Mutations in a minibinder designed against 2-phospho-L-lactate transferase

The surface that the binder covers on 2-phospho-L-lactate transferase from a Pseudomonadota bacterium comprises a strand near the N terminus, the helix that follows it, and residues toward the C terminus. The 65-residue binder lays its own helix against this surface and pairs the first of its three strands with the target's strand. Every structure and every effect on binding described here comes from computational prediction, and none is measured.

Target sequence: MKYPDTKIVALCGGIGGAKLALGLNNILDQKNLSIITNTGDDFLYLGFYICPDIDTVIYTLAGVNNPDTGWGREDETWKTLDVLKELGADTWFQLGDKDLALHLFRSKEKRKGELLTTITRKITNKFGLKTNVLPMSNHAVQTILETENGEISFQDYFVRQKCSQRSQIFFLNPKNQWQQMQLKKRYRIKN

Starting binder sequence: MSRIEELKKKFVEILEDAVEAGKELGLDPEDFVAVLIDDDHRIVIQVRFNEDGNIEFYVVFVRKL

Here is the predicted structure of the unmutated complex.
Amino acid sequence: MKYPDTKIVALCGGIGGAKLALGLNNILDQKNLSIITNTGDDFLYLGFYICPDIDTVIYTLAGVNNPDTGWGREDETWKTLDVLKELGADTWFQLGDKDLALHLFRSKEKRKGELLTTITRKITNKFGLKTNVLPMSNHAVQTILETENGEISFQDYFVRQKCSQRSQIFFLNPKNQWQQMQLKKRYRIKN
Amino acid sequence: MSRIEELKKKFVEILEDAVEAGKELGLDPEDFVAVLIDDDHRIVIQVRFNEDGNIEFYVVFVRKL
Repeated sequence: MKYPDTKIVALCGGIGGAKLALGLNNILDQKNLSIITNTGDDFLYLGFYICPDIDTVIYTLAGVNNPDTGWGREDETWKTLDVLKELGADTWFQLGDKDLALHLFRSKEKRKGELLTTITRKITNKFGLKTNVLPMSNHAVQTILETENGEISFQDYFVRQKCSQRSQIFFLNPKNQWQQMQLKKRYRIKN
Repeated sequence: MSRIEELKKKFVEILEDAVEAGKELGLDPEDFVAVLIDDDHRIVIQVRFNEDGNIEFYVVFVRKL
């Protein structure tokens, strides 16, 4: 690795963000890389907690993502989704059989009262990843950016990027106001 | 060159290498924010791709710990 002692926290989401996180993961010591992932698109589907951006980052870093789509697992099967269609369930979400196992695990842990941050760490450990994959928001952890216009959540910052077809710079003013920006929740996550 | 300017240069170089590594893996241009943590400093750089697909770096925060 080219930068064995450098620590980076990257704010990433989606397929492109996951691929950039992989680029960082290839040049850094994995334990020195933290990826704060978008949770603004998380939802419940048939009673399961679906975290599409977290899972895309994990699958991409683990090398098991679908290379054609950039999301979901490679070599996926769809037998559960096929039976759900036969039962008349709403099947708008492409639920792969391997992917379902992850949703079941997450949902079981959430019902036990575990924080999404802890659950995500358990998942990354099972995939052999030393990289810190951190949800940007959960019940006990929220990432806050201080901007020239006051504090905003990382979720608000990230949603604004996704709403822009142009790569609009989310304005982080380089003047004195930007010298006060802090990643308050990242400190607590590391402790 | 000051210590802060050395850190800025190092951080930009690391992000350029990461983007190059990601392009080999099929990365499409997307904006992101990265934070370099050094023992004494935090440097926040917003990475943006312009309309031509070229990378731009905006150093937005430097704080001594």

Each mutant is built on and compared with the template, meaning the best design so far, which is initially the starting binder.

In the variant with Ala18 to Phe and Val33 to Tyr, the binder's predicted hold on the target is weaker. In the template, Ala18 on the helix rests against target Leu24, and Val33 shares a backbone hydrogen bond with target Leu11. The rings may crowd these sites, but the mutant has no reliable pose to confirm this.

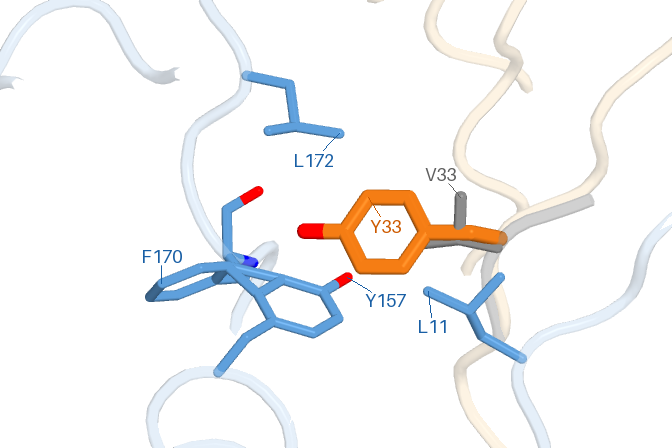
Val33 to Tyr overlaid on the template's pose, with the old side chain gray, the new one orange, and target residues including Leu11 and Tyr157 blue. Only one of the repeated predictions is pictured each time, with dashes for its possible hydrogen bonds; some don't hold up in repeat predictions, and the text doesn't count them.

Leu36 to Gln with Ile37 to Trp seems to diminish modelled affinity. Both lie in the first strand, where Leu36 only grazes the target, while Ile37 pairs with the backbone of target Lys7 and contacts target Val9. The mutant cannot be placed with confidence; a bulky indole might disturb the pairing.

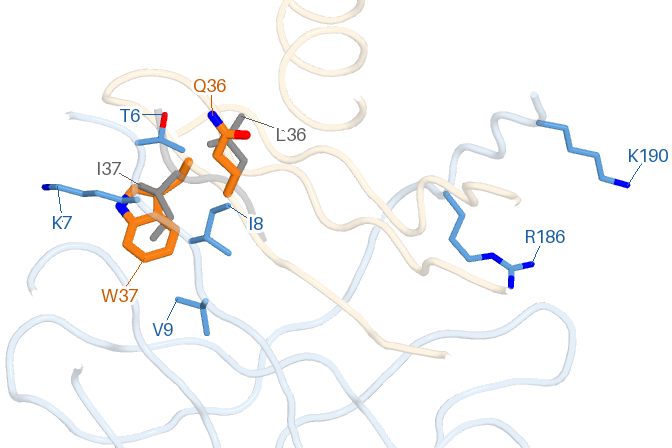
Leu36 to Gln and Ile37 to Trp, with target Thr6, Lys7, Ile8 and Val9.

If the binder takes on Ile14 to Trp and Glu30 to Thr, its engagement is predicted to be impaired. Helical Ile14 sits against target Tyr3 and Thr6, and loop residue Glu30 against target Gly16. The new binding mode is uncertain, so neither mutation can be singled out.

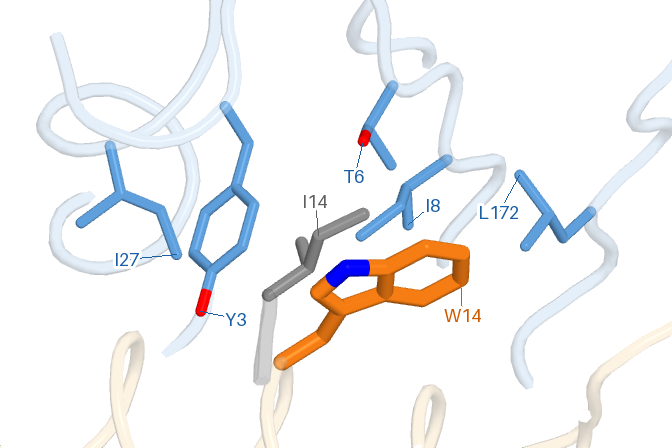
Ile14 to Trp, with target Tyr3, Thr6 and Ile8.

With Glu30 to Asp and Val60 to Phe, the binder's computed hold is about the same. Asp30 still meets target Gly16. On the third strand, Val60 barely reaches target Met181, whereas Phe60 contacts target Ile169, but the pose shifts and binder Phe61 leaves Met181. Gain and loss may cancel, and the template is retained.

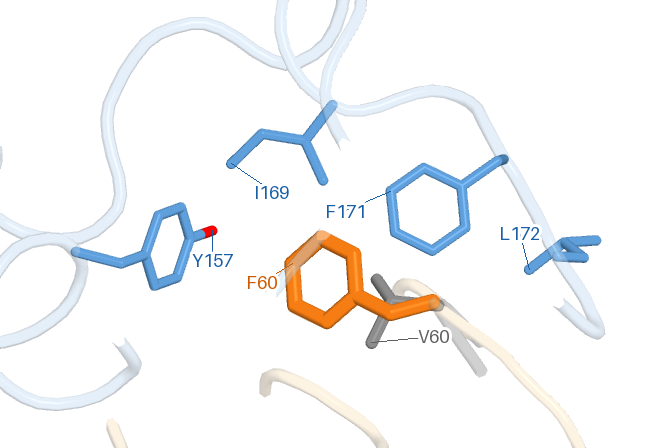
Val60 to Phe near target Ile169 and Phe171, with the template overlaid on the new pose.

Val19 to Phe with Ala34 to Lys appears to lower predicted affinity. Helical Val19 has no stable target contact, and Ala34 only brushes target Val9 and Ala10. No dependable pose emerges, although a long, charged side chain may be hard to accommodate beside the paired strands.

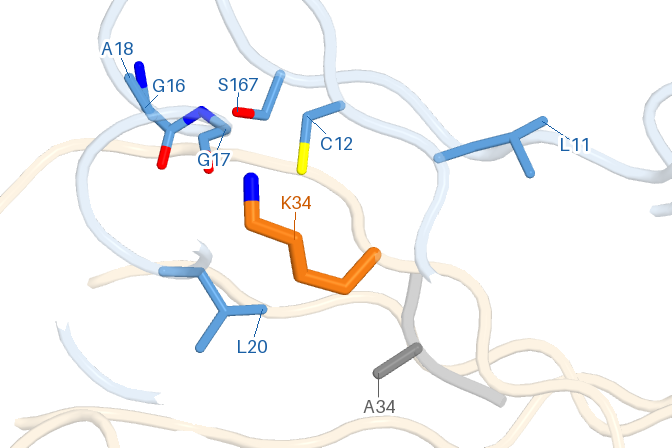
Ala34 to Lys, with target Leu11, Gly17 and Leu20.

If the binder acquires Val33 to Ile and Phe61 to Gly, its engagement is expected to be enhanced. In a shifted pose, Ile33 keeps the backbone bond to target Leu11 and adds packing against target Ile169, plausibly through its extra carbon. Gly61 gives up the ring's contacts with target Gln179, Gln180 and Met181, which may let the sheet settle differently. Either could contribute, and both mutations enter the template.

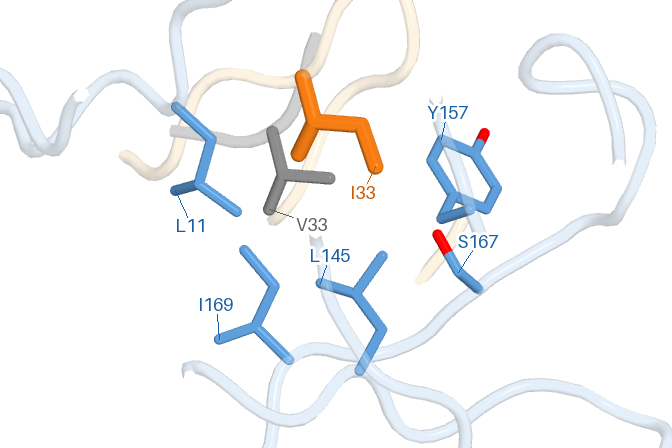
Val33 to Ile, with target Leu11, Tyr157 and Ile169.

In the mutant with Ile33 to Tyr and Val35 to Leu, the modelled hold is weaker. The template's Ile33 and Val35 pair with target Leu11 and Val9 while resting on target Ile169 and Phe171. As with the earlier Tyr33 mutant, no convincing pose is found, suggesting limited room along this face of the strand.

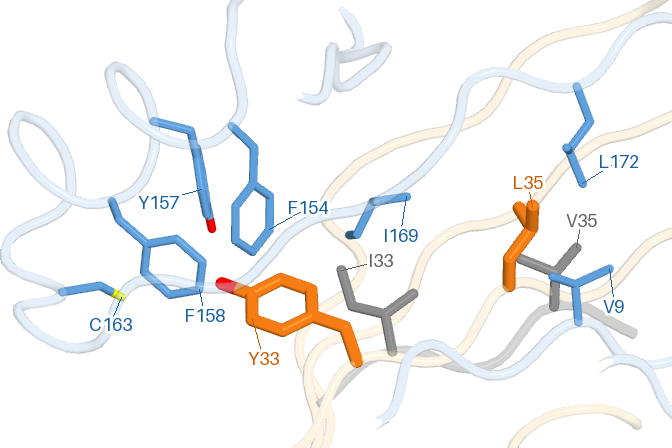
Ile33 to Tyr and Val35 to Leu, with target Val9, Tyr157 and Ile169.

Asp17 to Asn with Leu25 to Ala seems to diminish predicted affinity sharply. On the helix, Asp17 forms a salt bridge with target Lys2 and a hydrogen bond to target Tyr3, while Leu25 meets target Leu22. Removing the charge and trimming the leucine may release two anchors at once, though the mutant's pose is unresolved.

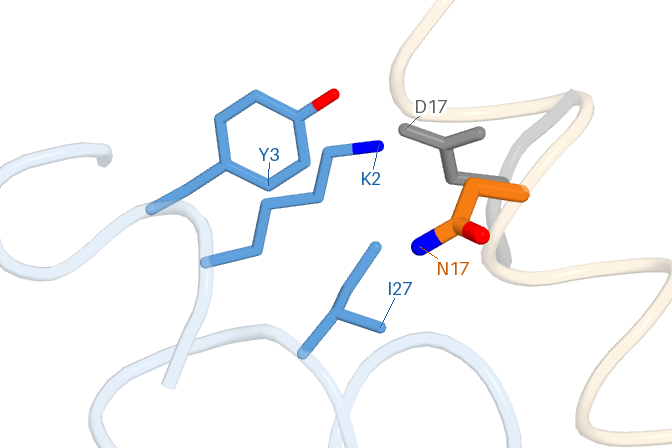
Asp17 to Asn overlaid on the template's pose, with target Lys2 and Tyr3.

Given Lys10 to Ser and Val60 to His, the binder's engagement is predicted to suffer. Helical Lys10 only skims target Thr6, as Val60 does target Gln168. Such marginal contacts do not explain the decline, and the mutant yields no trustworthy pose.

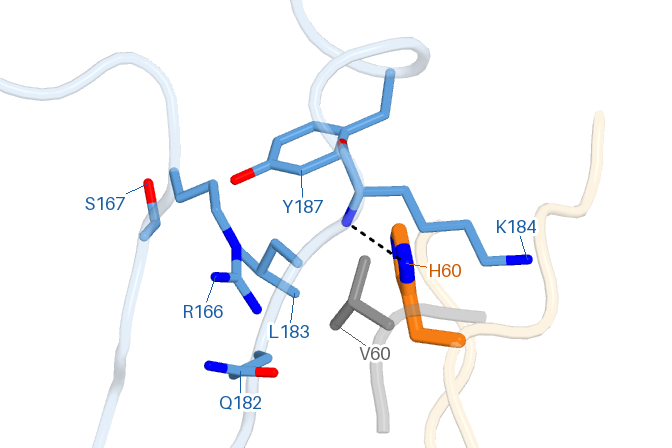
Val60 to His, with target Arg166, Ser167 and Leu183.

In the variant with Ala18 to Phe and Val44 to Tyr, the computed hold is far weaker. Ala18 lies against target Leu24, whereas Val44, on the second strand, has no lasting target contact. Both mutants carrying Phe18 lack a reliable pose, which suggests that the helix runs too close to the target for a ring, although neither isolates that mutation.

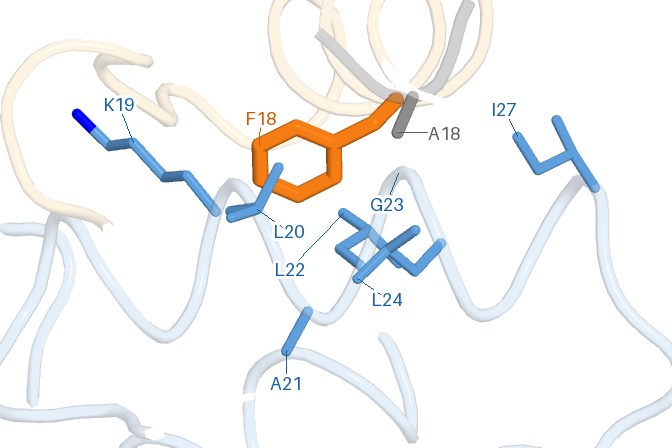
Ala18 to Phe overlaid on the template's pose, with target Leu20, Gly23 and Leu24.

Ala21 to Val with Val35 to Ala seems to enhance modelled affinity. On the helix, Val21 keeps the contact with target Gly23 and extends to target Asn26. Ala35 retains its backbone bond to target Val9 but leaves target Phe171. As the pose shifts, binder Glu30 gains a hydrogen bond to the backbone of target Gly16, and binder Ala34 and Leu36 meet target Ala10 and Thr6, although Ile37 stops packing against target Lys7. Redistributing bulk may seat the binder better, and both mutations are carried forward.

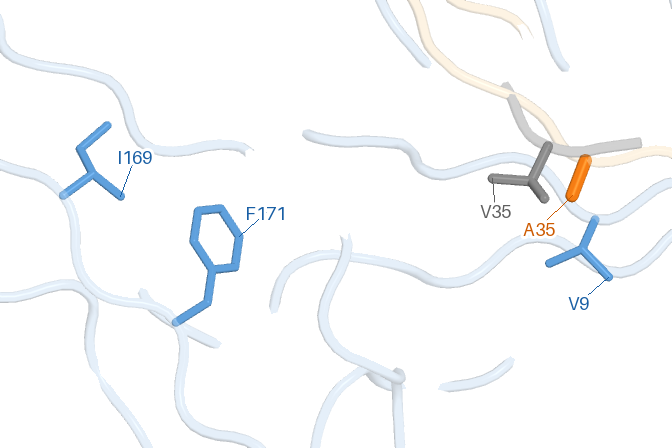
Val35 to Ala, with target Val9, Ile169 and Phe171.

If the binder takes on Phe11 to Ile and Ile33 to Gln, its engagement is expected to be severely impaired. The pose moves, yet helical position 11 still touches target Ile8, now joined by binder Leu36, and Gln33 keeps both the bond and the packing with target Leu11. The contacts thus leave the loss unexplained; a smaller hydrophobic group or a partly buried amide could be responsible.

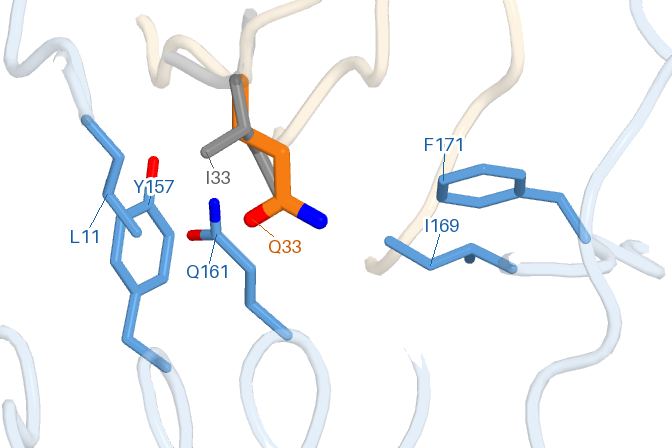
Ile33 to Gln near target Leu11, Tyr157 and Ile169, with the template overlaid on the new pose.

With Arg42 to Asp and Val44 to Ala, the binder's predicted hold is stronger. Neither second-strand position has a steady target contact beforehand, and both now rest on target Phe171. Shorter side chains may allow the sheet to approach that ring. In the adjusted pose, binder Ile37 again packs against target Lys7 and Val60 reaches target Leu183, while Leu36 leaves target Thr6. This mutant becomes the template.

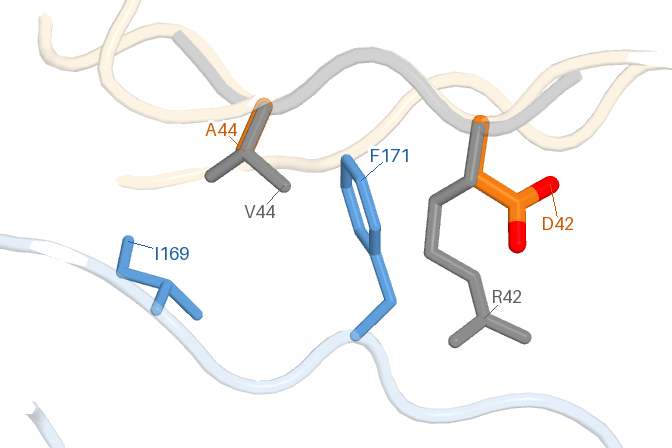
Arg42 to Asp and Val44 to Ala near target Ile169 and Phe171, with the earlier binder overlaid on the new pose.

Glu30 to Gln with Val60 to Ile seems to leave computed affinity roughly intact. Gln30 stays against target Gly16 without the hydrogen bond, and Ile60 trades packing on target Ile169 and Leu183 for glancing contact with target Phe170 and Trp178. The lost interactions appear dispensable in this altered pose, but the mutations are not kept.

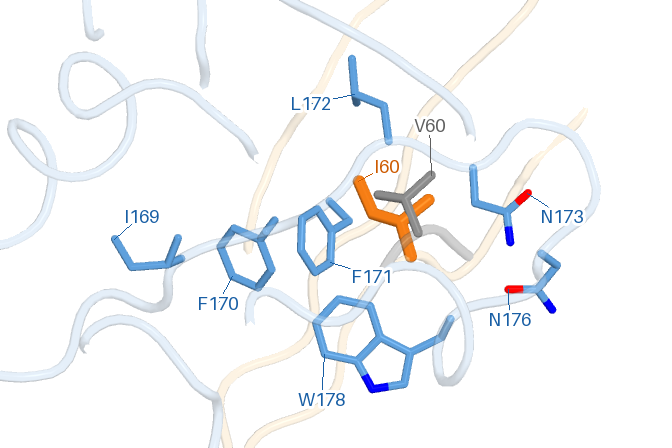
Val60 to Ile, with target Ile169, Phe170 and Trp178.

If the binder acquires Gln46 to Met and Arg63 to Glu, its engagement is predicted to be greatly impaired. The original residues, on the second and third strands, touch the target only lightly. Met46 now meets target Phe158, while Glu63 has no stable partner. The binder shifts and gains contacts, including a salt bridge from its Asp39 to target Lys7, but Glu30 leaves target Gly16 and Ile33 leaves target Ile169. These losses may outweigh the gains.

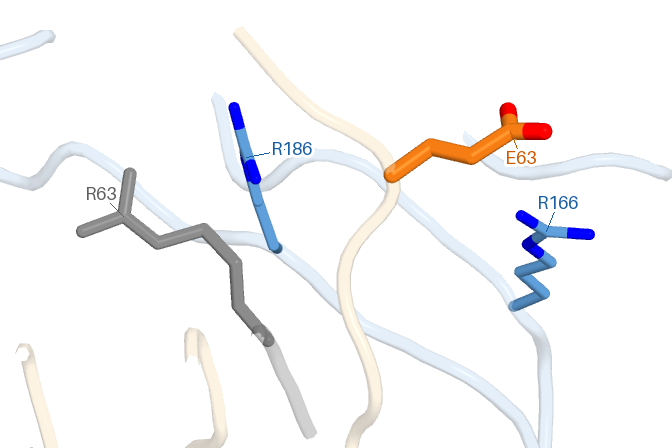
Arg63 to Glu with target Arg166 and Arg186, the template being overlaid on the new pose.

In the variant with Gln46 to Leu and Arg63 to Leu, the modelled hold is weaker. Light contacts give way to packing, of Leu46 on target Tyr157 and Phe158 and of Leu63 on target Ile169 and Phe171, and backbone pairing extends to target Gly13. However, binder Asp17, Leu25 and Leu27 lose their packing on target Tyr3, Leu22 and Lys19. The new hydrophobic contacts may reposition the sheet at the helix's expense.

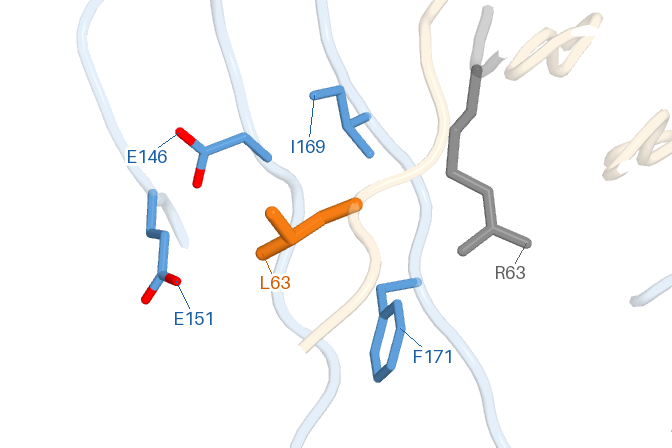
Arg63 to Leu near target Ile169 and Phe171, with the template overlaid on the new pose.

Glu30 to Gln with Arg63 to Gln appears to reduce predicted affinity. Gln30 again lacks the hydrogen bond to target Gly16, Gln63 merely grazes target Ile169, and binder Val60 slips off target Leu183. Because Gln30 is tolerated alongside Ile60, and every mutant replacing Arg63 fares worse, loss of the arginine is the likelier cause, though its faint contacts do not show why.

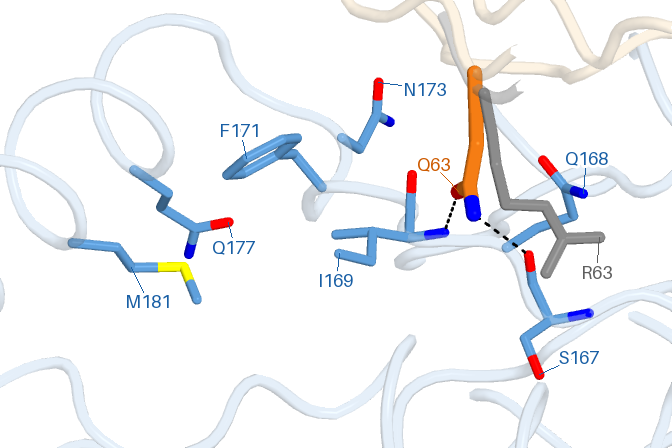
Arg63 to Gln, with target Ile169, Asn173 and Gln177.

If the binder takes on Phe32 to Lys and Ile43 to Leu, its engagement is expected to be much poorer. Phe32, on the first strand, nestles among target Ala10, Gly17, Leu20, Ala21 and Leu24, whereas Ile43 hardly reaches target Phe171. A charge in that nonpolar pocket is the more plausible cause, but the mutant has no credible pose to inspect.

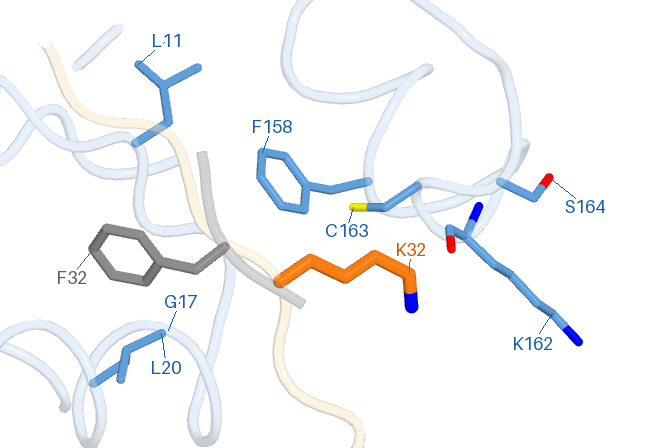
Phe32 to Lys overlaid on the template's pose, with target Leu11, Gly17 and Leu20.

The best design overall combines Ala21 to Val, Val33 to Ile, Val35 to Ala, Arg42 to Asp, Val44 to Ala and Phe61 to Gly. Its interface is modelled with confidence, and it is predicted to bind far better than the starting binder.

Final binder sequence: MSRIEELKKKFVEILEDAVEVGKELGLDPEDFIAALIDDDHDIAIQVRFNEDGNIEFYVVGVRKL

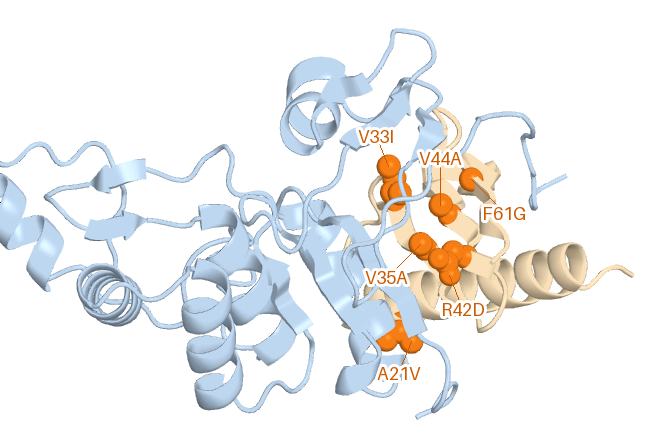
The final complex, with the target pale blue, the binder pale orange and side chains that differ from the start shown as orange spheres.

The predictions favor a binder whose positions 33, 35 and 37 pair through the backbone with target Leu11, Val9 and Lys7. Beside these bonds, Phe32 fills a nonpolar pocket, and aliphatic Ile33 lies against target Leu11, Tyr157 and Ile169. On the binder's helix, the favored design has hydrophobic residues at 11, 14 and 25, an acid at 17 for target Lys2, alanine at 18 and valine at 21. Short side chains at 35, 42 and 44 all contact target Phe171 in the final model. Binder Glu5 and Glu56 add salt bridges to target Lys185 and Arg188, although no mutant tests them.

Since the mutations come in pairs, preferences at single positions remain inferences. Binder positions 30 and 60 tolerate some substitution, and the ring at 61 appears unnecessary. The predictions disfavor large rings at 14, 18, 33 and 37, polar or charged residues at 32 and 33, joint loss of Asp17 and Leu25, and replacement of Arg63. They also disfavor added hydrophobic contacts that displace the binder from those it already makes.